# Substitutions in an antibody Fv against a PIN domain protein

The target, a PIN domain-containing protein from the TACK group: MLLESDVFIAYMKKEDWLKKVATAIIDAVEKGRLRPVQASTEVFHELYYVFSDYAPLQTIMANEAKIATIKNLNYIAPEYITYLTALSIMDTYGITSIFDAIYAATALSANVPDHTIISTDEKYDFIKGLKRIDPQKLKI

The starting Fv: VH: QVQLKESGPGLVQPSQTLSLTCTVSGFSLTDDRVNWVRQATGRGLEWMGGVLLDGSAAYNSALKSRLTITRDTSKSQVFLKMHSLQSEDTATYYCARDIGPDRRYRSGADAWGQGTTVTVSS VL: DIQMTQSPASLSASLGETVTIECRASEDIYNKLAWYQQKPGKSPQLLIYNADTLETGVPSRFSGSGSGTQYSLKINSLQSEDVASYFCQHLKGIARTFGGGTKLELK

Predicted starting complex, target first:
């Protein structure tokens, strides 16, 4: 299963409606109670994109270093076919975020055999072949 | 519910230091930015500066030499201090929340205080 | 700092007309642009963020467009409650510079 950026954003914030759930998920991943769990390397790009308007670069670097050291979390780098698949997903389903489309394409790849994404974004429910689990409903 | 309220003196003499407080509720100062914006009567909005998520400050370069913005996260307060006031500093001063990062990429100042009027007069 | 140039400074229009307000940035701001409405005696209110996304509760007669350094706010079918001042603001990086504003009045 693939963790989407909303889990990481919530995990990094001090007060977020999803904070307790995101923290519990990351703890379960690190302790091996939830596996296999993967994320896209595009999460680091999206976190920079999102946070660059709110924090100095050194703060962003520290936060991304923390996420990079989450134990038992495997990162998948997109290949060129991932980007082409993401554009097809955007066109077919009217998805406007390239990041969301890359996560969907990654979750549909052979690298994520269960084709499952962990996300609060209901837009993933429309994508053929993709299963979404709400982080709040994830059994851990 | 998100709320912001400015407080401070309404009248200040030239060359004195302005001190304003923005008291916030409904969000954490570590999750969202707070900006100071002023508006002279009949004029446009001027971004003065703000506090970033890590507590560091950003400033309008035109005001930076006489402006200090700080916060106290435990009191949910943001402070503005501006030195060497002149009559041109007479304005309504607002604090506003700048929406922090989320998965929807929302941005902008979605909540504003009612503003506090500061008159610089001898 | 990124400079924001807004035009026109003032605009008179009749009910039912379509009006357009322009905003130009001194460099590419990657659609990190907001539009605000300020009615007389009131605090500003967010209308549009990310150049083209309506804030919740904003009437659909408002629309934003543009990219790069050029952005526009469009008001279709002008109504009396639209009499206000309008401001653009960039949100690229740490600064939050406003445009000079446009005062909209009815003829």

The site combined helical target residues, including S5, D6, I9, E46, Y49 to S52 and D100, with loop residues such as E4, K13 to D16 and D53 to P56. Numbering is sequential along each chain and follows no antibody scheme. All structures and binding changes here were computed, and none was measured.

## 1. Heavy D98N and light K92L

When heavy D98N and light K92L were introduced, the predicted verdict for binding was no change. In CDR-H3, D98 had only grazed target Y54, and asparagine made no lasting contact. In CDR-L3, lysine and leucine alike just brushed target D53, so there was probably little to lose. The starting Fv remained the parent sequence.

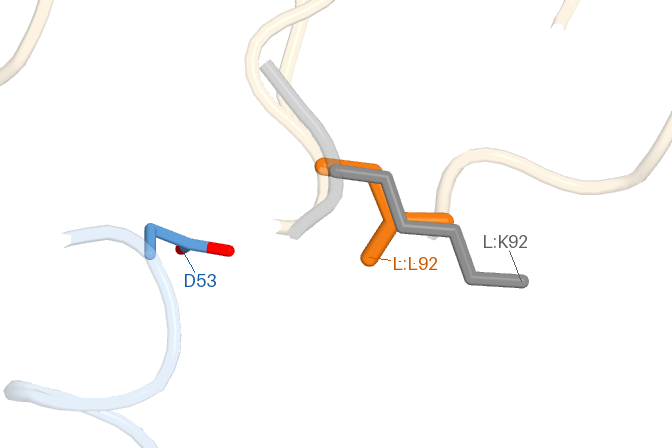
Light K92L near target D53, with the old side chain gray, the new one orange and target residues blue. The close-ups each come from a single predicted structure, whose polar contacts are dashed; the discussion ignores those that don't recur across predictions.

## 2. Heavy R33E

With heavy R33E, the Fv likely ranked below the parent sequence as a binder. This CDR-H1 arginine had hydrogen-bonded to the backbone of target D53 and rested against Y54. The mutant could not be placed reliably on the target, so its contacts were unknown. Glutamate cannot donate that hydrogen bond, and its charge may have been unwelcome beside target D53.

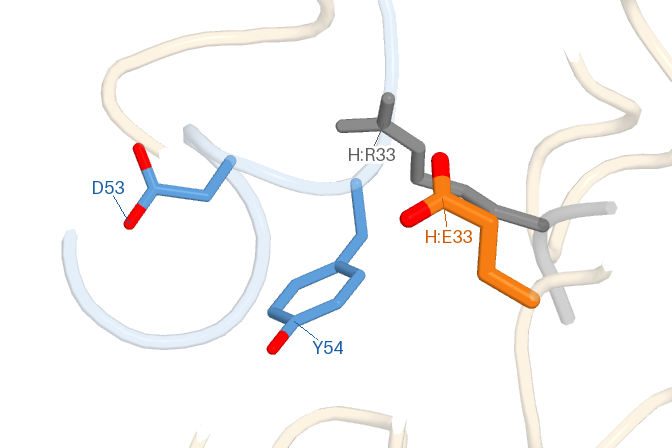
Heavy R33E with target D53 and Y54.

## 3. Heavy R103E

As a result of heavy R103E, predicted affinity was neither gained nor lost. The CDR-H3 arginine had touched target D6 and formed a salt bridge with D121. Glutamate lost the bridge and stayed against D6, bringing like charges together. Tolerance of a charge reversal suggested that the arginine had contributed little.

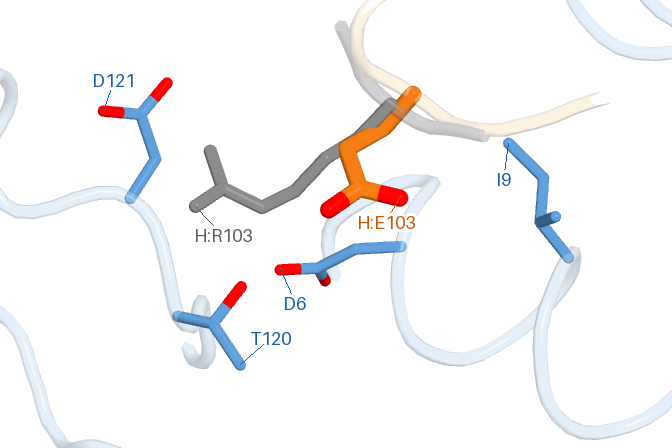
Heavy R103E with target D6, I9, T120 and D121.

## 4. Heavy G100Y and R106K

Modelled binding after heavy G100Y and R106K was about the same. Both original CDR-H3 residues had only skimmed target Y54. The tyrosine reached target I9, K13, V50 and F51, while the lysine found no stable partner. Meanwhile, heavy T30, L52 and P101 lost their packing against target K14, P56 and F51, respectively, which may have cancelled the gain.

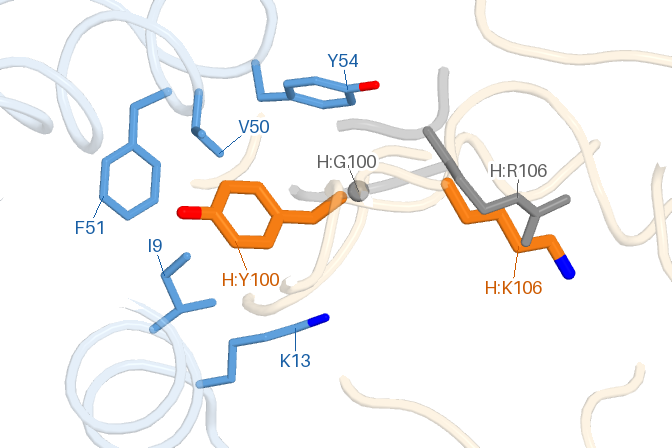
Heavy G100Y and R106K with target I9, K13, V50, F51 and Y54.

## 5. Heavy R103K

For this Fv, heavy R103K was predicted to help binding. Where arginine had bridged to target D121, lysine formed salt bridges with target E4, E46 and D100, hydrogen-bonded to S5 and lay against D6 and I9. The charge was unchanged, so shape was the likely reason: a compact ammonium group may fit among clustered carboxylates where a broad, flat guanidinium does not. This mutant became the parent sequence.

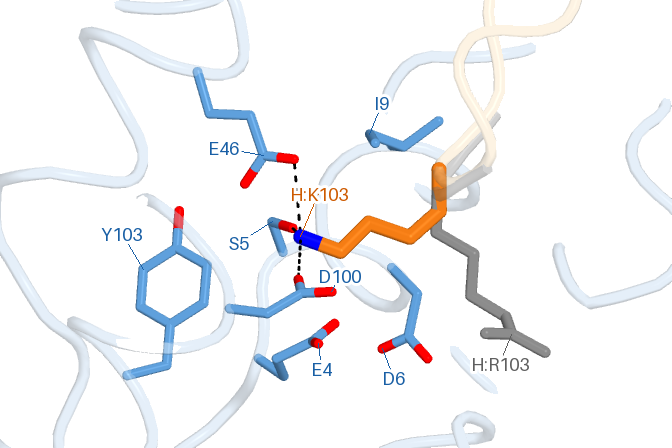
Heavy R103K with target E4, S5, D6, I9, E46, D100 and Y103.

## 6. Heavy P101L

What heavy P101L did to computed binding was weaken it. The CDR-H3 proline had nestled against target V50, F51 and Y54. Leucine kept the backbone hydrogen bond to target K13 and the contacts with V50 and F51, but leaned on K13 in place of Y54. Proline's ring may have fitted this hydrophobic patch better while also restraining the loop, and it was retained.

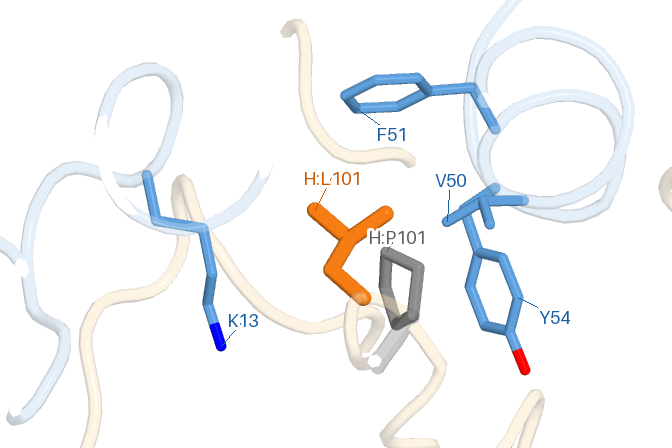
Heavy P101L with target K13, V50, F51 and Y54.

## 7. Light G93A

When light G93A was introduced, the computed verdict was essentially unchanged binding. The CDR-L3 glycine had made a backbone hydrogen bond to target D53, whereas alanine hardly reached it. Light K32 also stopped packing against that aspartate. These particular contacts seemed dispensable, but the substitution offered no advantage and was not kept.

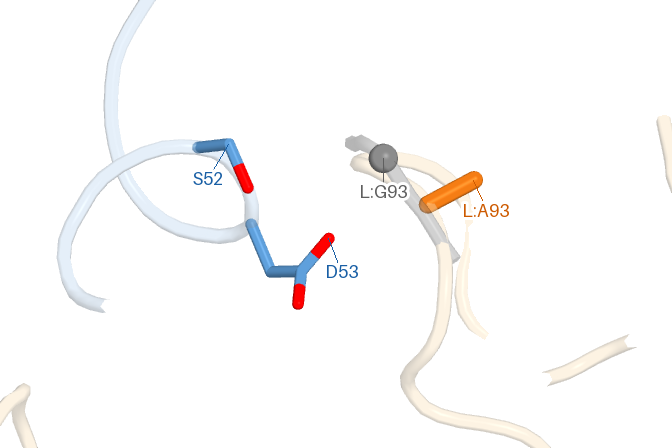
Light G93A with target S52 and D53.

## 8. Heavy I99F

With heavy I99F, the Fv was predicted to rank above the parent sequence as a binder. Either residue at this CDR-H3 position made a backbone hydrogen bond to target Y54, and the ring added no target contact of its own. However, the backbone of heavy R106 gained a hydrogen bond to Y54. The benefit may have come indirectly through loop shape, though the contacts did not settle this. Heavy F99 joined K103 in the parent sequence.

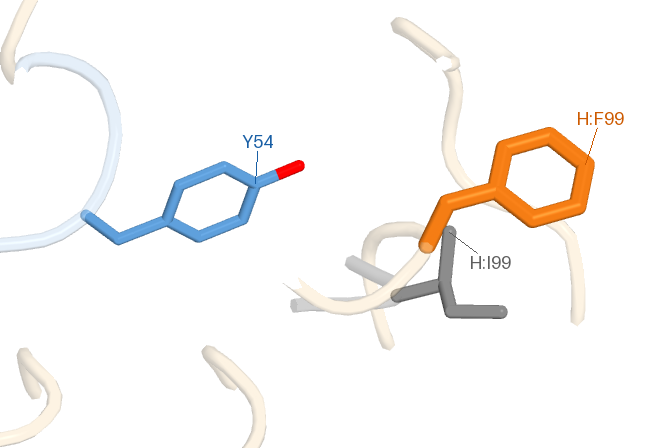
Heavy I99F with target Y54.

## 9. Heavy T30D and G100P

As a result of heavy T30D and G100P, a great deal of predicted affinity was gained. In CDR-H1, threonine had simply rested against target K14, and aspartate added a salt bridge to that contact. In CDR-H3, proline touched target Y54 as lightly as glycine had, but it may have stiffened the loop in a useful shape.

The gain came despite lost hydrogen bonds from heavy S28 to target E15 and from heavy R106 to target Y54, and lost packing between heavy D31 and target E15. Neither substitution was tested alone, so the credit could not be divided. Both entered the parent sequence.

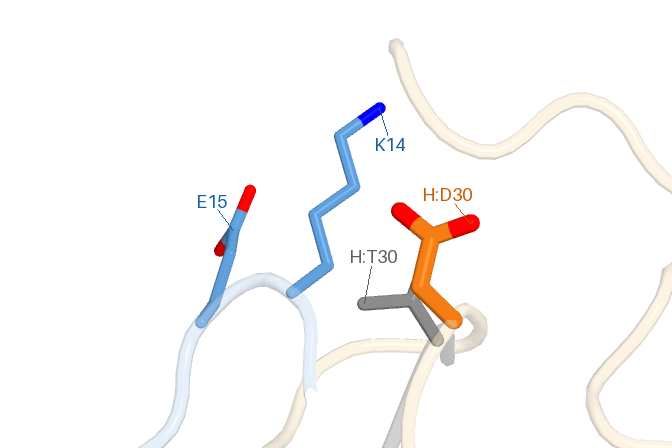
Heavy T30D with target K14 and E15.

## 10. Heavy K103T

Predicted binding after heavy K103T was far weaker. Lysine had paired with target E4, E46 and D100 and hydrogen-bonded to S5, while threonine held no persistent contact with the target. A short, neutral side chain presumably could neither reach the acidic cluster nor offset its charge.

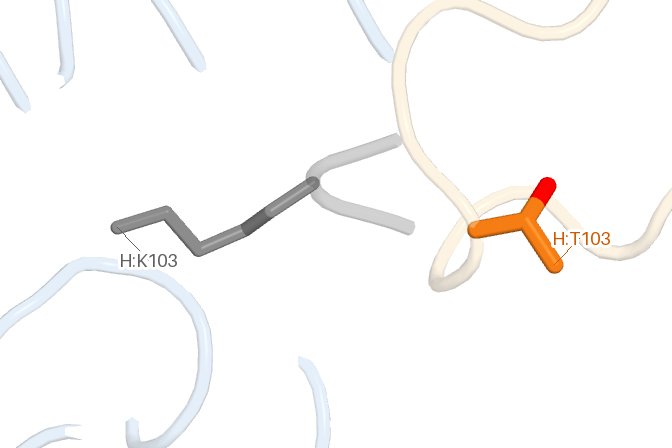
Heavy K103T, with the old binder superimposed on the new pose.

## 11. Heavy Y105R

For this Fv, heavy Y105R was modelled as binding-neutral. The CDR-H3 tyrosine had hydrogen-bonded to target E46 and lain against E46, Y49 and V50. Arginine kept only the Y49 and V50 contacts and, despite its charge, formed no salt bridge with E46. Its long side chain apparently stood in adequately for the ring, but the parent sequence kept tyrosine.

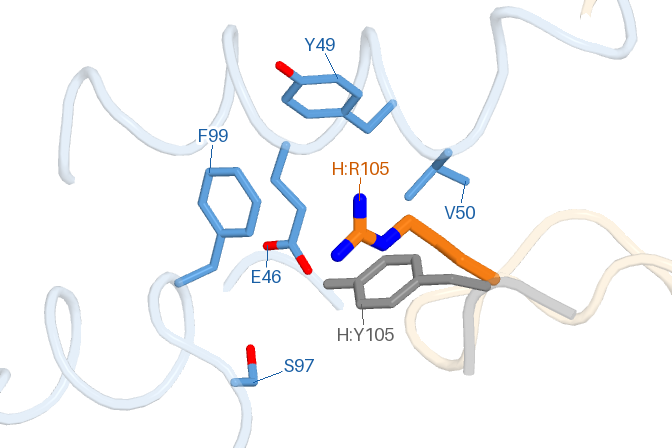
Heavy Y105R with target E46, Y49, V50, S97 and F99.

## 12. Heavy R33H and light K32Q

What heavy R33H and light K32Q did to predicted binding was weaken it greatly. Histidine still sat against target Y54 but lost arginine's hydrogen bond to the D53 backbone. In CDR-L1, glutamine offered target D53 a hydrogen bond in place of lysine's salt bridge and packing. Heavy R71 also came near the like-charged target K14. Removing positive charge around target D53 was a plausible cause, though each substitution's share was unknown.

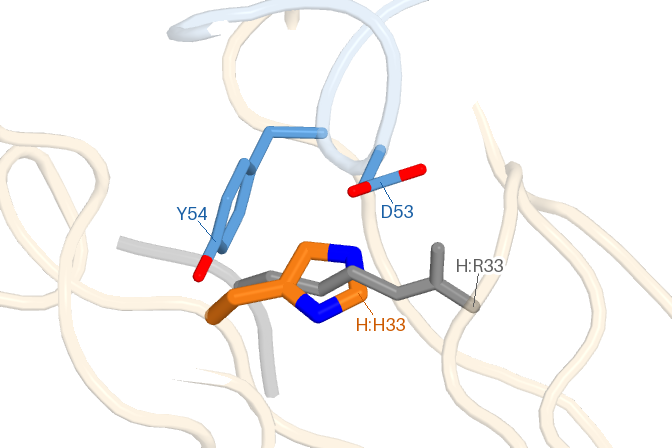
Heavy R33H with target D53 and Y54.

## 13. Heavy D98V

When heavy D98V was introduced, the predicted verdict for binding was impairment. Aspartate and valine both had only marginal contact with target Y54, and heavy D31 and P101 actually gained contacts, so the interface did not explain the result. Since asparagine had been tolerated in mutant 1, CDR-H3 may prefer a small polar residue here to a branched hydrophobic one.

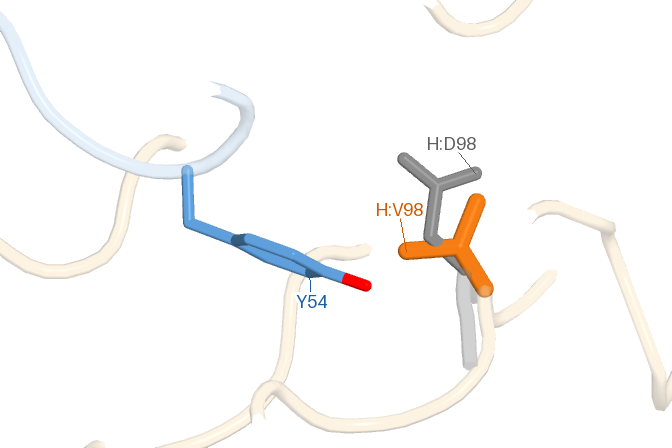
Heavy D98V with target Y54.

## 14. Heavy D31R and K103Y

With heavy D31R and K103Y, the Fv ranked far below the parent sequence in expected binding. In CDR-H1, D31 had lain against target K13 and K14 and hydrogen-bonded to the backbone of K14 and E15, whereas arginine only touched E15. Heavy D30 also lost its salt bridge to target K14. Tyrosine at heavy 103 kept none of lysine's contacts in the acidic cluster. Judging from mutant 10, that loss might have sufficed, but the effects were not separated.

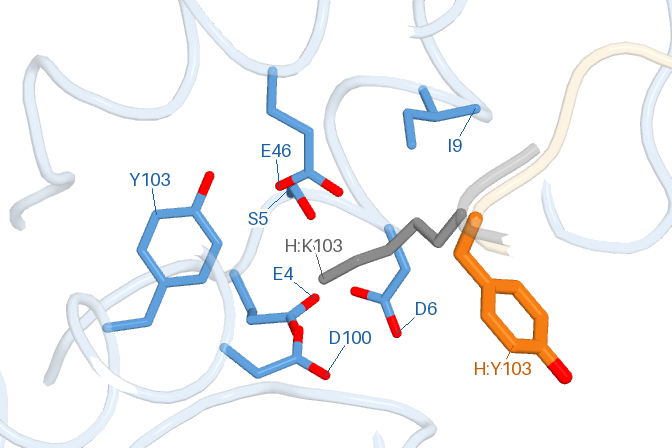
Heavy K103Y with target E4, S5, D6, I9, E46, D100 and Y103.

## 15. Heavy L53F

As a result of heavy L53F, computed affinity neither rose nor fell appreciably. The CDR-H2 phenylalanine preserved leucine's packing with target F51 and Y54 and its main-chain hydrogen bond with Y54, and also reached K13 and A55. However, heavy D30 lost its salt bridge to target K14, and heavy L52 came away from target Y54. Gains and losses may have balanced, and leucine stayed.

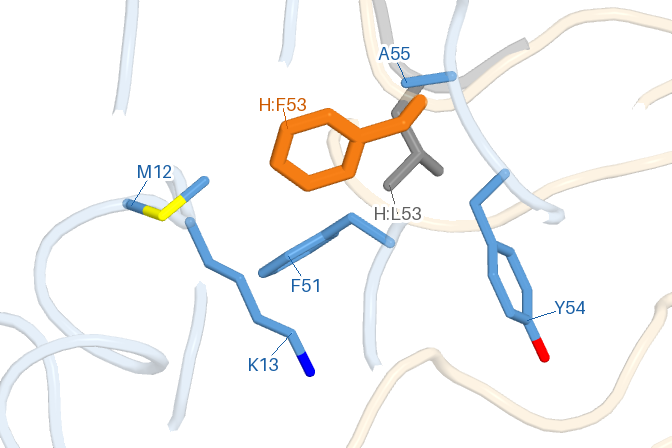
Heavy L53F with target M12, K13, F51, Y54 and A55.

## 16. Heavy D31N

Modelled binding after heavy D31N was weaker. Asparagine kept the hydrogen bond to the backbone of target E15, but lost the one to K14 and exchanged packing against K13 and K14 for contact with E15. Because aspartate and asparagine are so similar in size, the negative charge beside the target's lysines was probably what mattered.

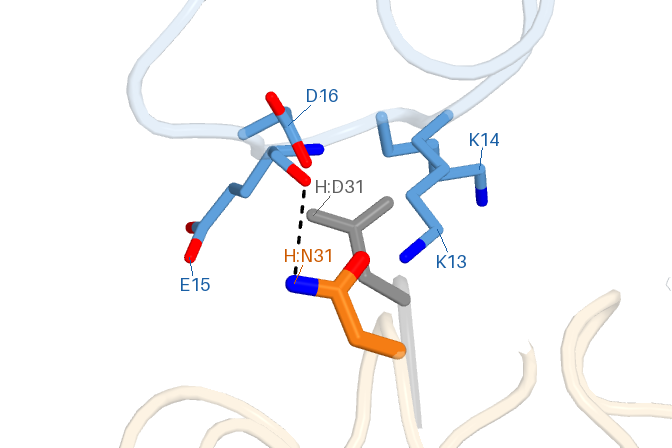
Heavy D31N with target K13, K14, E15 and D16.

## The resulting Fv and the target's preferences

The best design was mutant 9, which carried heavy T30D, I99F, G100P and R103K and was predicted to bind far better than the starting Fv.

Its sequence: VH: QVQLKESGPGLVQPSQTLSLTCTVSGFSLDDDRVNWVRQATGRGLEWMGGVLLDGSAAYNSALKSRLTITRDTSKSQVFLKMHSLQSEDTATYYCARDFPPDKRYRSGADAWGQGTTVTVSS VL: DIQMTQSPASLSASLGETVTIECRASEDIYNKLAWYQQKPGKSPQLLIYNADTLETGVPSRFSGSGSGTQYSLKINSLQSEDVASYFCQHLKGIARTFGGGTKLELK

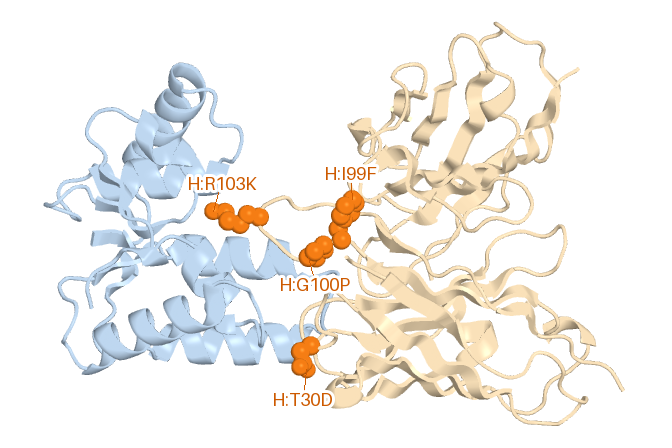
The whole final complex, with the target pale blue, the binder pale orange and the side chains that differ from the start as orange spheres.

The predictions favored well-placed charges. Lysine at heavy 103 suited the cluster of target E4, E46 and D100 better than arginine, and far better than threonine or tyrosine. Aspartate at heavy 31 suited target K13 and K14, and aspartate at heavy 30 was favored together with proline at heavy 100. Around target D53, the preferred pair was heavy R33 and light K32. Within CDR-H3, the predictions also favored phenylalanine at 99, proline at 101 against target V50, F51 and Y54, and probably a small polar residue at 98.

By the same predictions, the changes to avoid were replacing heavy K103 or P101, neutralizing heavy D31, putting valine at heavy 98 and stripping positive charge from around target D53. Extra aromatic bulk at heavy 53, or at heavy 100 alongside R106K, added local contacts but displaced others and brought no expected gain in binding.